The target was a bacterial PBP domain-containing protein, and the sequence used may represent just one of its domains. Its binding site ran along a strand and took in nearby helices and loops, mixing hydrophobic side chains with polar groups.

Target sequence: MRVLLLTSGLLWATFGEAAELLVVASPQVPVEKISVKQLADIYALKKTQWSNAVPIVPVNREASSDERGRFSEAVFSMSAQELAELWNKLRFEGKSPPLTQISDHAVVGFVRSVPGAIGYISADQAPTGVKILLRLQ

The starting design was a 79-residue minibinder: MSIEELRERVLRLISRLKSIAVRLDDEALRFFIAELAEQYRDAGESGDPEAAYRRLYRLARIIIAAFEEEEEAEDDDDD

Here is the predicted structure of the unmutated complex.
Amino acid sequence: MRVLLLTSGLLWATFGEAAELLVVASPQVPVEKISVKQLADIYALKKTQWSNAVPIVPVNREASSDERGRFSEAVFSMSAQELAELWNKLRFEGKSPPLTQISDHAVVGFVRSVPGAIGYISADQAPTGVKILLRLQ
Amino acid sequence: MSIEELRERVLRLISRLKSIAVRLDDEALRFFIAELAEQYRDAGESGDPEAAYRRLYRLARIIIAAFEEEEEAEDDDDD
Repeated sequence: MRVLLLTSGLLWATFGEAAELLVVASPQVPVEKISVKQLADIYALKKTQWSNAVPIVPVNREASSDERGRFSEAVFSMSAQELAELWNKLRFEGKSPPLTQISDHAVVGFVRSVPGAIGYISADQAPTGVKILLRLQ
Repeated sequence: MSIEELRERVLRLISRLKSIAVRLDDEALRFFIAELAEQYRDAGESGDPEAAYRRLYRLARIIIAAFEEEEEAEDDDDD
């Protein structure tokens, strides 16, 4: 006599782990992968052109988003607030800090359309028409 | 080019971008352009306003080129 009632085949393993971030880029970006250090240099406005001389156009998520907070910690070891202060300082120096998109869908749409664009999104979304250069935990 | 002329050119490009976003009915582009306009309003008080306006000018041109090609392609669509 066997009881087979205990095998529920639908196990959703959401342990409350944060979704990984995908660093996405325009198809015209000439690299297939970047390092965390290269990503930090891009978003600190230290690196402004790709190797093919196409300008880099970095895109942020909004300051209150989980994505921005996780990006700040993973790439800069900063809170979102500390990173915003870095960009405010750069703006006062006459630089253009990364501009904001308010959803992953908007990030993907912009990155797909604008040559040289790079952004980050949650792993829950399957991007189309863009490259994935890096996965951040 | 004078810094005032550069500033005015940037403003015209931002206005052109706003027009493009309306014609494309693209809300995400409209939010992006609104933030670009905020950086433009702040650029004159930055530590290097000319460099700030030049960067904004270059960025606006890149975005216009990316989205204006969609409009120009329709000009050749004639039956």

Nothing here was measured in a laboratory; every structure and every effect on binding was computed.

In the starting model, the binder's second helix lay along the target's strand at Leu99, Thr100 and Gln101, reaching Ile102 and Ala106 at one end and Arg91 at the other. A binder loop met the target's Phe92. The third helix touched the target's loop at Gly94 and Lys95, then Pro55, Val57, Phe110, Ser113 and Val114. This design was the first baseline. Each candidate was made from the current baseline and compared with it, replacing it only if predicted to bind better.

The first candidate combined Phe31 to Arg with Ile62 to Lys, and predicted binding was greatly weakened relative to the baseline. The binder's Phe31, in the second helix, had packed on the target's Ile102, and its Ile62, in the third, on the target's Pro55. The candidate could not be placed on the target with confidence. Putting charges against nonpolar partners was a plausible cause, though the two mutations could not be judged separately.

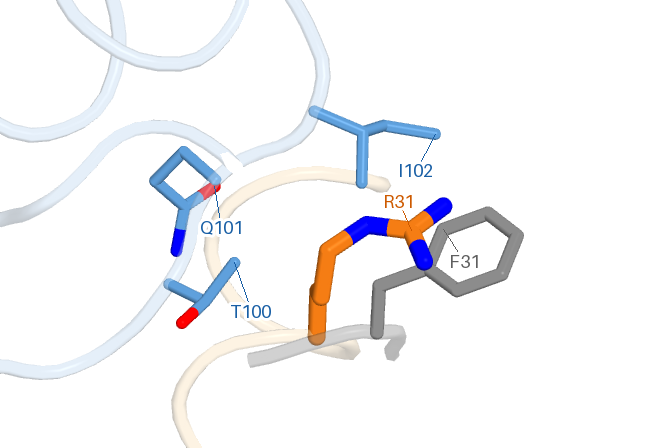
Phe31 to Arg near the target's Thr100, Gln101 and Ile102, with the old side chain gray, the new one orange and target residues blue. These views use one predicted model apiece and draw its polar contacts as dashes; the text follows the consensus of the predictions, so the two can differ.

The binder bearing Glu35 to Gln was predicted to engage the target less tightly than the baseline did. From the second helix, Glu35 had packed on the target's Leu99 and Thr100 and hydrogen-bonded to both the backbone and the side chain of Thr100. Glutamine kept the packing and the backbone bond but lost the side-chain bond. A carboxylate generally accepts hydrogen bonds more strongly than an amide, so it may have suited the threonine hydroxyl better.

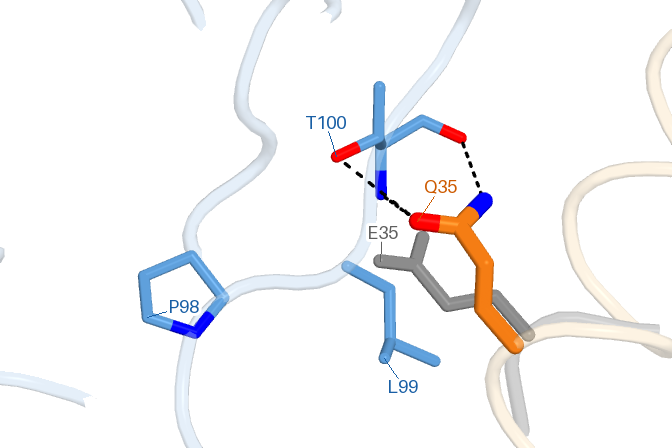
Glu35 to Gln beside the target's Pro98, Leu99 and Thr100.

The next change was Ile62 to Val, and the binder's modelled hold on the target became looser. Valine still packed on the target's Pro55, but farther along the third helix the binder's Phe67 lost its contact with the target's Ser113. Although valine is only one carbon smaller, that difference may have altered how the helix sat.

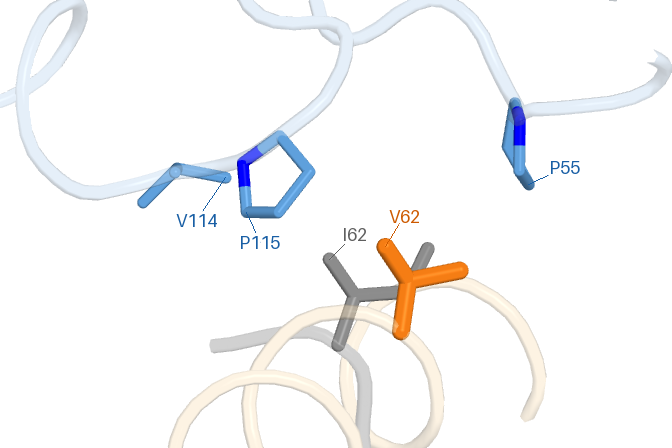
Ile62 to Val with the target's Pro55, Val114 and Pro115.

For Phe31 to Ile together with Ala52 to Asp, the prediction was much weaker binding than the baseline's. Phe31 had rested on the target's Ile102, while the binder's Ala52, early in the third helix, had packed on the target's Gly94 and shared a backbone hydrogen bond with it. No reliable binding arrangement emerged. Isoleucine may have lacked the ring's reach, or aspartate may have put a charge too close to the target's backbone.

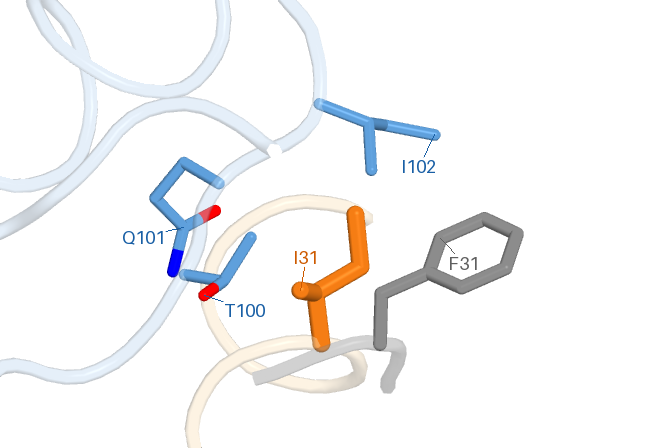
Phe31 to Ile near the target's Thr100, Gln101 and Ile102.

A candidate carrying Phe32 to His and Leu36 to Asn was expected to engage the target far less tightly than the baseline. These binder positions lay one turn apart on the second helix. Both had packed on the target's Leu99, and Phe32 had also reached Gln101 and Phe110. With both made polar, the model of the complex was uncertain. Burying polar groups costs them their bonds to water, and this largely hydrophobic patch probably offered little in return.

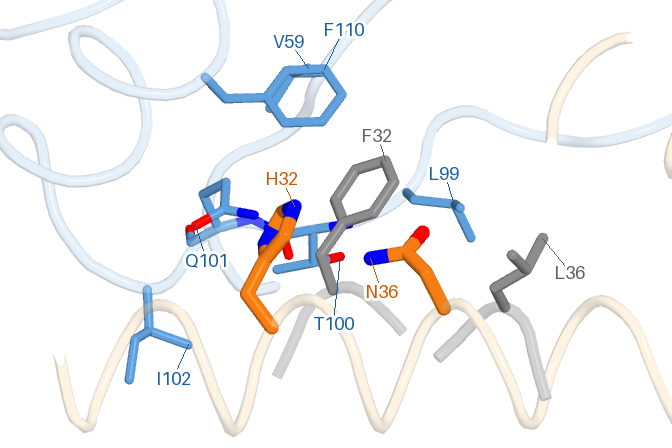
Phe32 to His and Leu36 to Asn, laid onto the earlier design's pose, with the target's Val59, Leu99 to Ile102, and Phe110.

Then came Ala28 to Asp with Phe31 to Tyr, and the predicted hold was tighter. At binder position 28, in the second helix, aspartate kept alanine's packing on the target's Ala106, although the backbone hydrogen bond to Gln101 disappeared. Tyr31 kept the contact with the target's Ile102 and added one with Thr100. An aromatic ring with a polar tip plausibly suited that mixed surface, but neither mutation was tested alone. Both were carried into the new baseline.

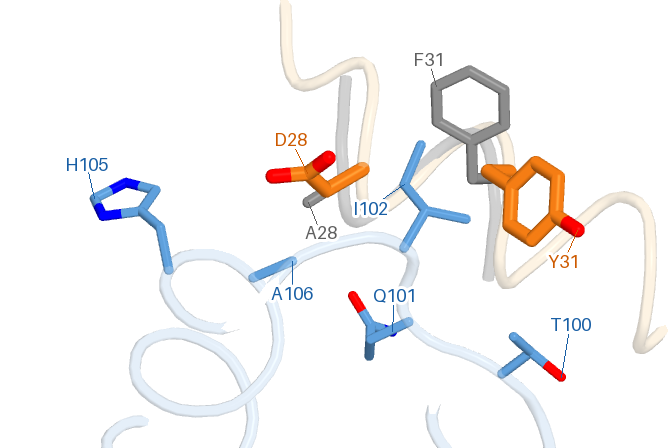
Ala28 to Asp and Phe31 to Tyr with the target's Thr100, Gln101, Ile102, His105 and Ala106.

With Leu59 to Phe, computed binding fell far below the baseline's. The binder's Leu59, in the middle of the third helix, had packed on the target's Val57, and the candidate had no dependable position on the target. Both residues are hydrophobic, so shape was the likelier problem: a larger, rigid ring may not have fitted the space that leucine filled.

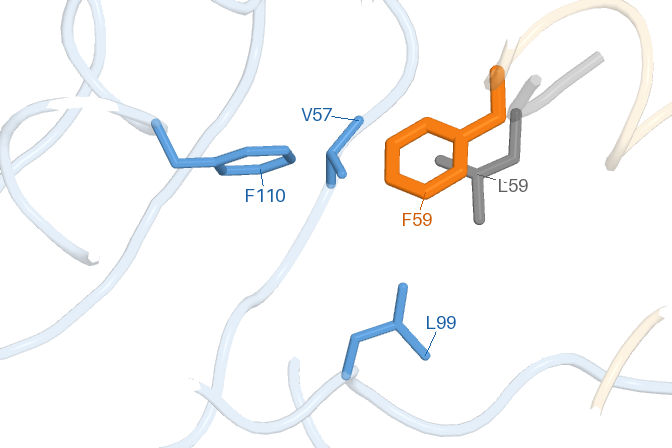
Leu59 to Phe near the target's Val57, Leu99 and Phe110.

The binder bearing Asp28 to Val and Asp42 to Glu was predicted to bind much less tightly than the baseline. Asp28 had packed on the target's Ala106, and Asp42, at the far end of the same helix, had formed a salt bridge with the target's Arg91. The complex could no longer be modelled confidently. Valine is branched close to the backbone and less suited to helices, while glutamate holds its charge farther out than aspartate. Either difference could have mattered.

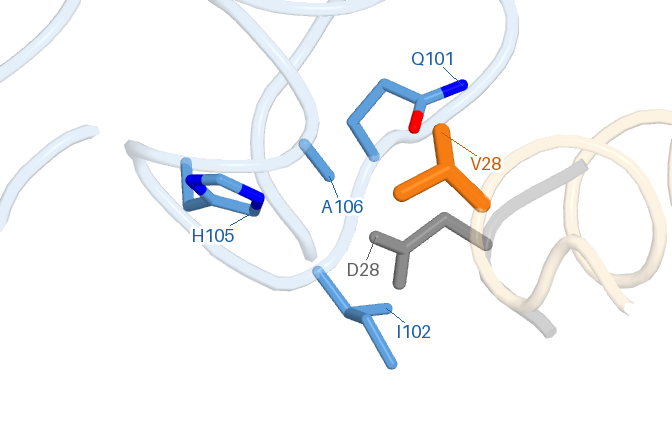
Asp28 to Val, laid onto the earlier design's pose, near the target's Gln101, Ile102, His105 and Ala106.

Changing Ala52 to His left the modelled hold neither clearly tighter nor looser. In this baseline, alanine only packed on the target's Gly94. Histidine restored the backbone hydrogen bond there and extended the packing to Lys95 and Ser96. Elsewhere, the binder's Asp28 and Phe32 gained contacts with the target's Gln101, while its Glu35 lost touch with Leu99. The position evidently had room for a larger residue, but the added contacts brought no clear benefit, and alanine stayed.

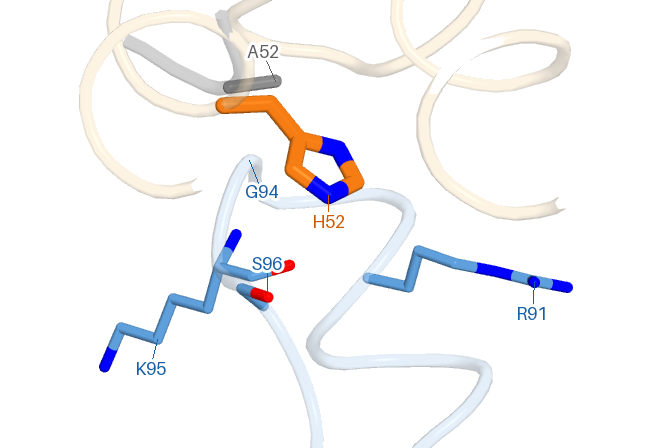
Ala52 to His beside the target's Arg91, Gly94, Lys95 and Ser96.

For Ile63 to Gly, predicted binding was greatly weakened relative to the baseline. The binder's Ile63 had packed on the target's Phe110, and without it no trustworthy pose was found. Glycine removes the side chain entirely and also makes a helix less stable, so it may have both uncovered the target's ring and loosened the binder's third helix.

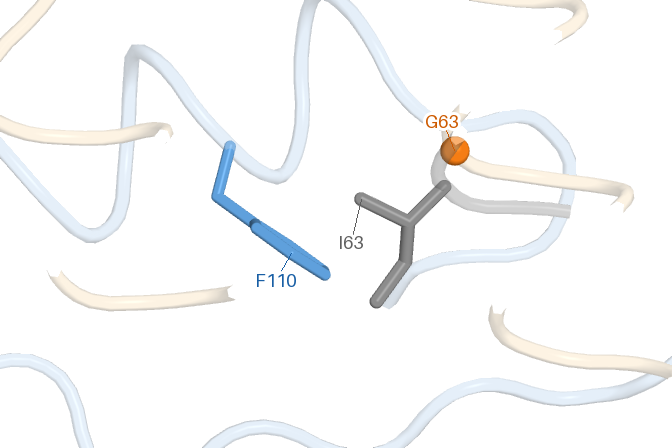
Ile63 to Gly opposite the target's Phe110.

The candidate with Asp48 to Arg and Leu59 to Phe was expected to engage the target far less tightly than the baseline. Asp48, in the binder's loop, had only grazed the target's Phe92, Glu93 and Gly94, while Leu59 had packed on Val57. The binder's placement was again uncertain. Since Phe59 had produced that result alone, little could be learned about the charge reversal, except that it did not rescue the ring.

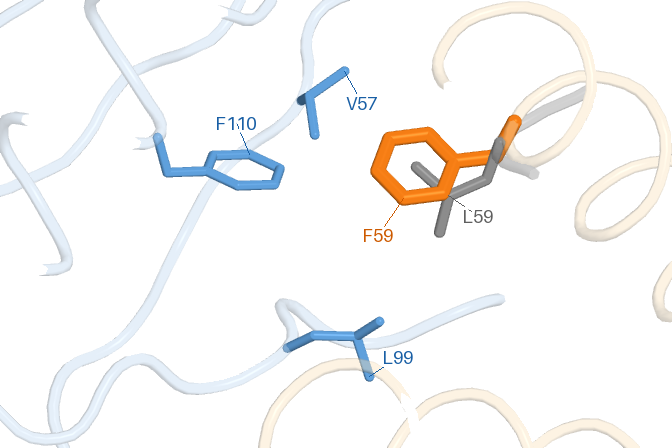
Leu59 to Phe, laid onto the earlier design's pose, with the target's Val57, Leu99 and Phe110.

Another change was Leu56 to Arg, and the computed hold became much looser. Leu56, in the binder's third helix, had scarcely reached the target's Ser96. Arginine formed a hydrogen bond to the backbone of the target's Lys95, and the binder's Phe32 gained packing on Gln101. These contacts did not explain the loss. Leucine may have supported the binder's own fold, or the new positive charge may have been unwelcome near the target's Arg91 and Lys95.

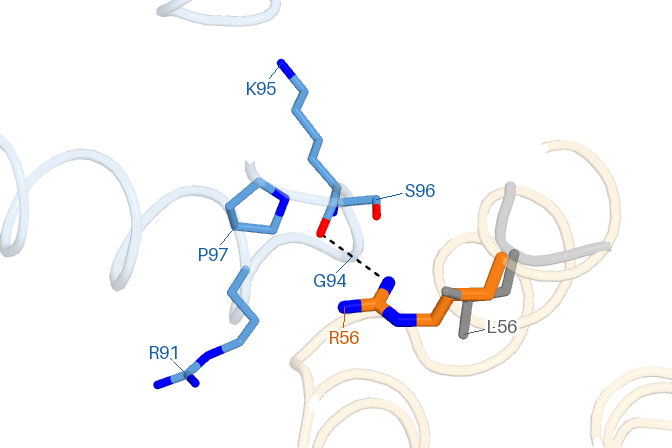
Leu56 to Arg near the target's Arg91, Gly94, Lys95, Ser96 and Pro97.

With Phe32 to Ile, predicted binding improved relative to the baseline. Phenylalanine had been packing on the target's Leu99 and Phe110; isoleucine kept both and also met Gln101. The binder's Asp28 recovered the backbone hydrogen bond to Gln101, and its Leu59 now reached Leu99, although its Gln39 stopped packing on that residue. A smaller side chain that remained hydrophobic may have let both helices settle more closely around the target's strand. Ile32 joined the baseline.

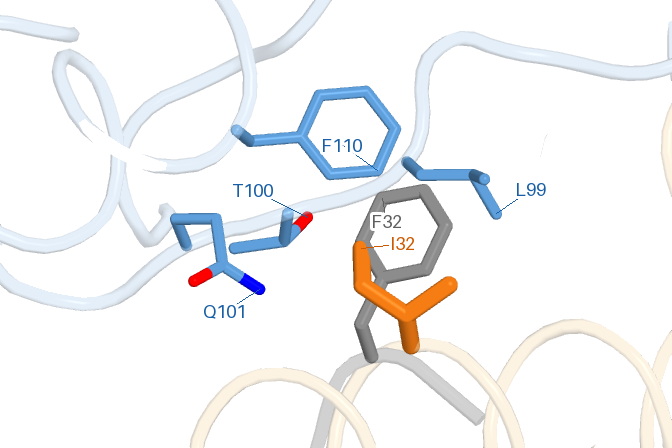
Phe32 to Ile with the target's Leu99, Thr100, Gln101 and Phe110.

The binder bearing Phe67 to Tyr was predicted to engage the target about as tightly as the baseline did. Phe67, late in the third helix, had packed on the target's Ser113, whereas tyrosine only brushed Phe110, Ser113 and Val114. Losing that packing at no clear cost suggested that it contributed little. Phenylalanine was retained.

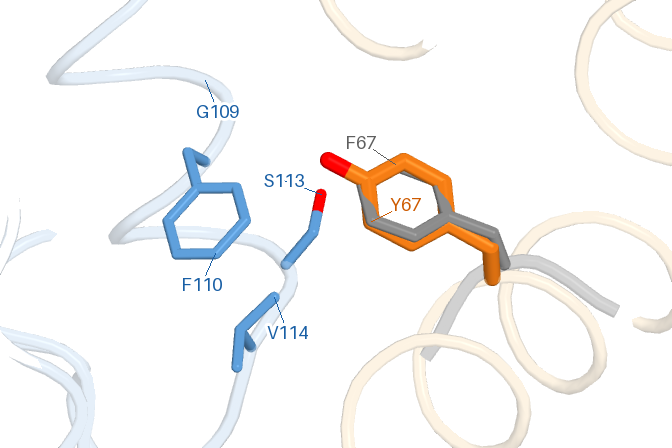
Phe67 to Tyr near the target's Gly109, Phe110, Ser113 and Val114.

When the change was Tyr31 to Lys, the modelled hold was far looser. Lysine still packed on the target's Ile102 but lost tyrosine's contact with Thr100. A flexible, charged chain probably covered this surface less well than a flat ring. This single mutation supported a preference for an aromatic residue at binder position 31, which the earlier arginine and isoleucine candidates could only suggest.

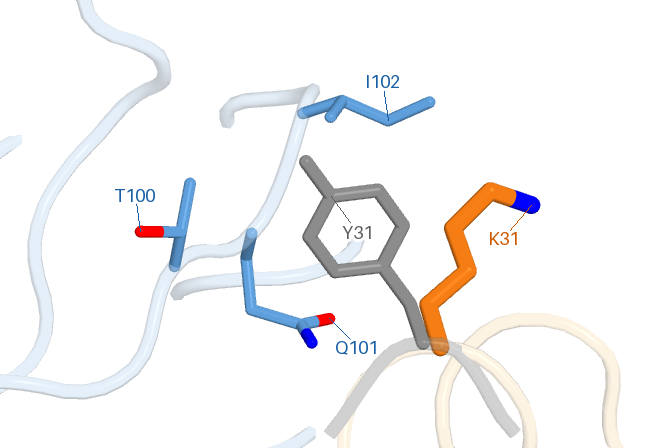
Tyr31 to Lys beside the target's Thr100, Gln101 and Ile102.

For Asp28 to Glu combined with Leu36 to Glu, computed binding was much weaker than the baseline's. The binder's Asp28 had packed on the target's Ala106 and hydrogen-bonded through its backbone to Gln101, while Leu36 had packed on Leu99. No convincing pose remained. A carboxylate pressed against the target's leucine was a likely liability, though the longer side chain at position 28 could also have contributed.

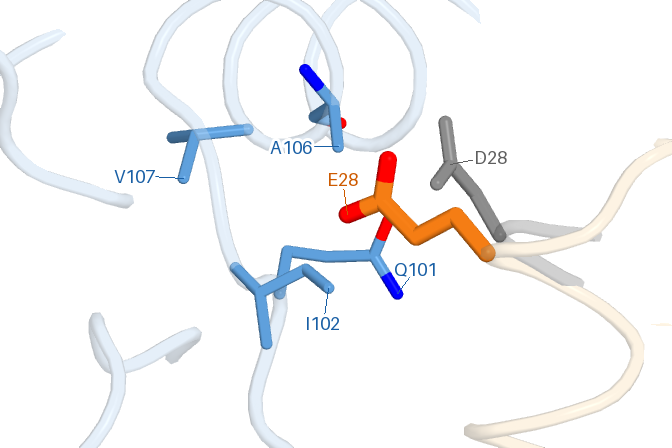
Asp28 to Glu, laid onto the earlier design's pose, with the target's Gln101, Ile102, Ala106 and Val107.

The candidate bearing Glu35 to Gln and Asp42 to Phe was predicted to engage the target more tightly than the baseline. As before, Gln35 kept its packing on the target's Leu99 and Thr100 and its bond to the Thr100 backbone, but lost the side-chain bond. Phe42 traded the salt bridge with the target's Arg91 for packing on Arg91 and Phe92. An aromatic ring can lie against both arginine and another ring, whereas an exposed salt bridge competes with water. Because Gln35 alone had weakened predicted binding, Phe42 was the likelier source of the gain, although it was never tested alone and the baseline had since changed. Both mutations were kept.

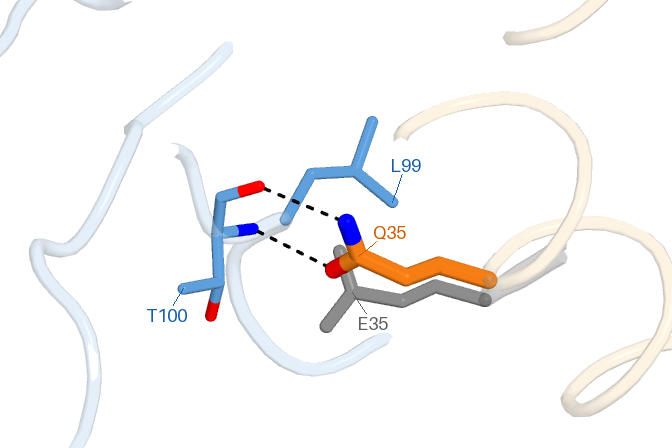
Glu35 to Gln beside the target's Leu99 and Thr100.

That candidate was the best design overall, predicted to bind far better than the start and with a confidently modelled interface. It carried Ala28 to Asp, Phe31 to Tyr, Phe32 to Ile, Glu35 to Gln and Asp42 to Phe, all in the second helix. In its third helix, the unchanged Arg58 packed on the target's Pro55 and Glu70 hydrogen-bonded to the target's Ser113.

Final sequence: MSIEELRERVLRLISRLKSIAVRLDDEDLRYIIAQLAEQYRFAGESGDPEAAYRRLYRLARIIIAAFEEEEEAEDDDDD

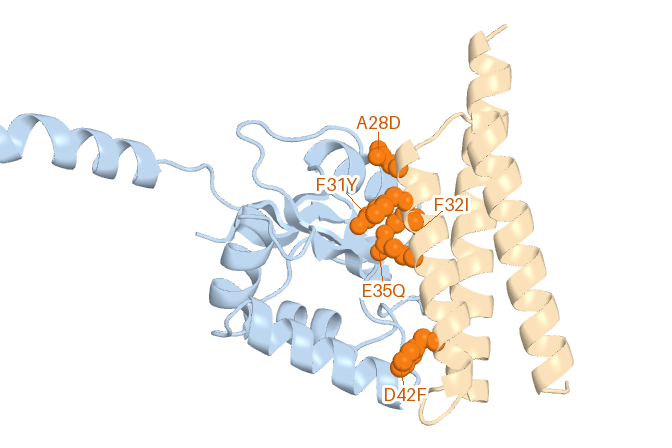
The final complex, with the target pale blue, the binder pale orange and side chains that differ from the start as orange spheres.

Overall, the predictions favored well-fitted aliphatic side chains over the target's Leu99, Phe110, Val57 and Pro55: Ile32, Leu36, Leu59, Ile62 and Ile63 on the binder. They favored an aromatic residue at position 31, against the target's Thr100 and Ile102, and probably another at 42, against Arg91 and Phe92. Around this core, the binder's Asp28, Gln35, Gln39, Gly47 and Arg55 supplied hydrogen bonds, largely to the target's backbone. Position 35 suited a polar group able to bond with Thr100, with glutamate preferred in the direct comparison, while positions 52 and 67 tolerated histidine and tyrosine, respectively. The predictions argued against polar or charged replacements on the hydrophobic contacts, a bulky ring at 59, smaller residues at 62 or 63, and arginine at 56, even though it added a hydrogen bond.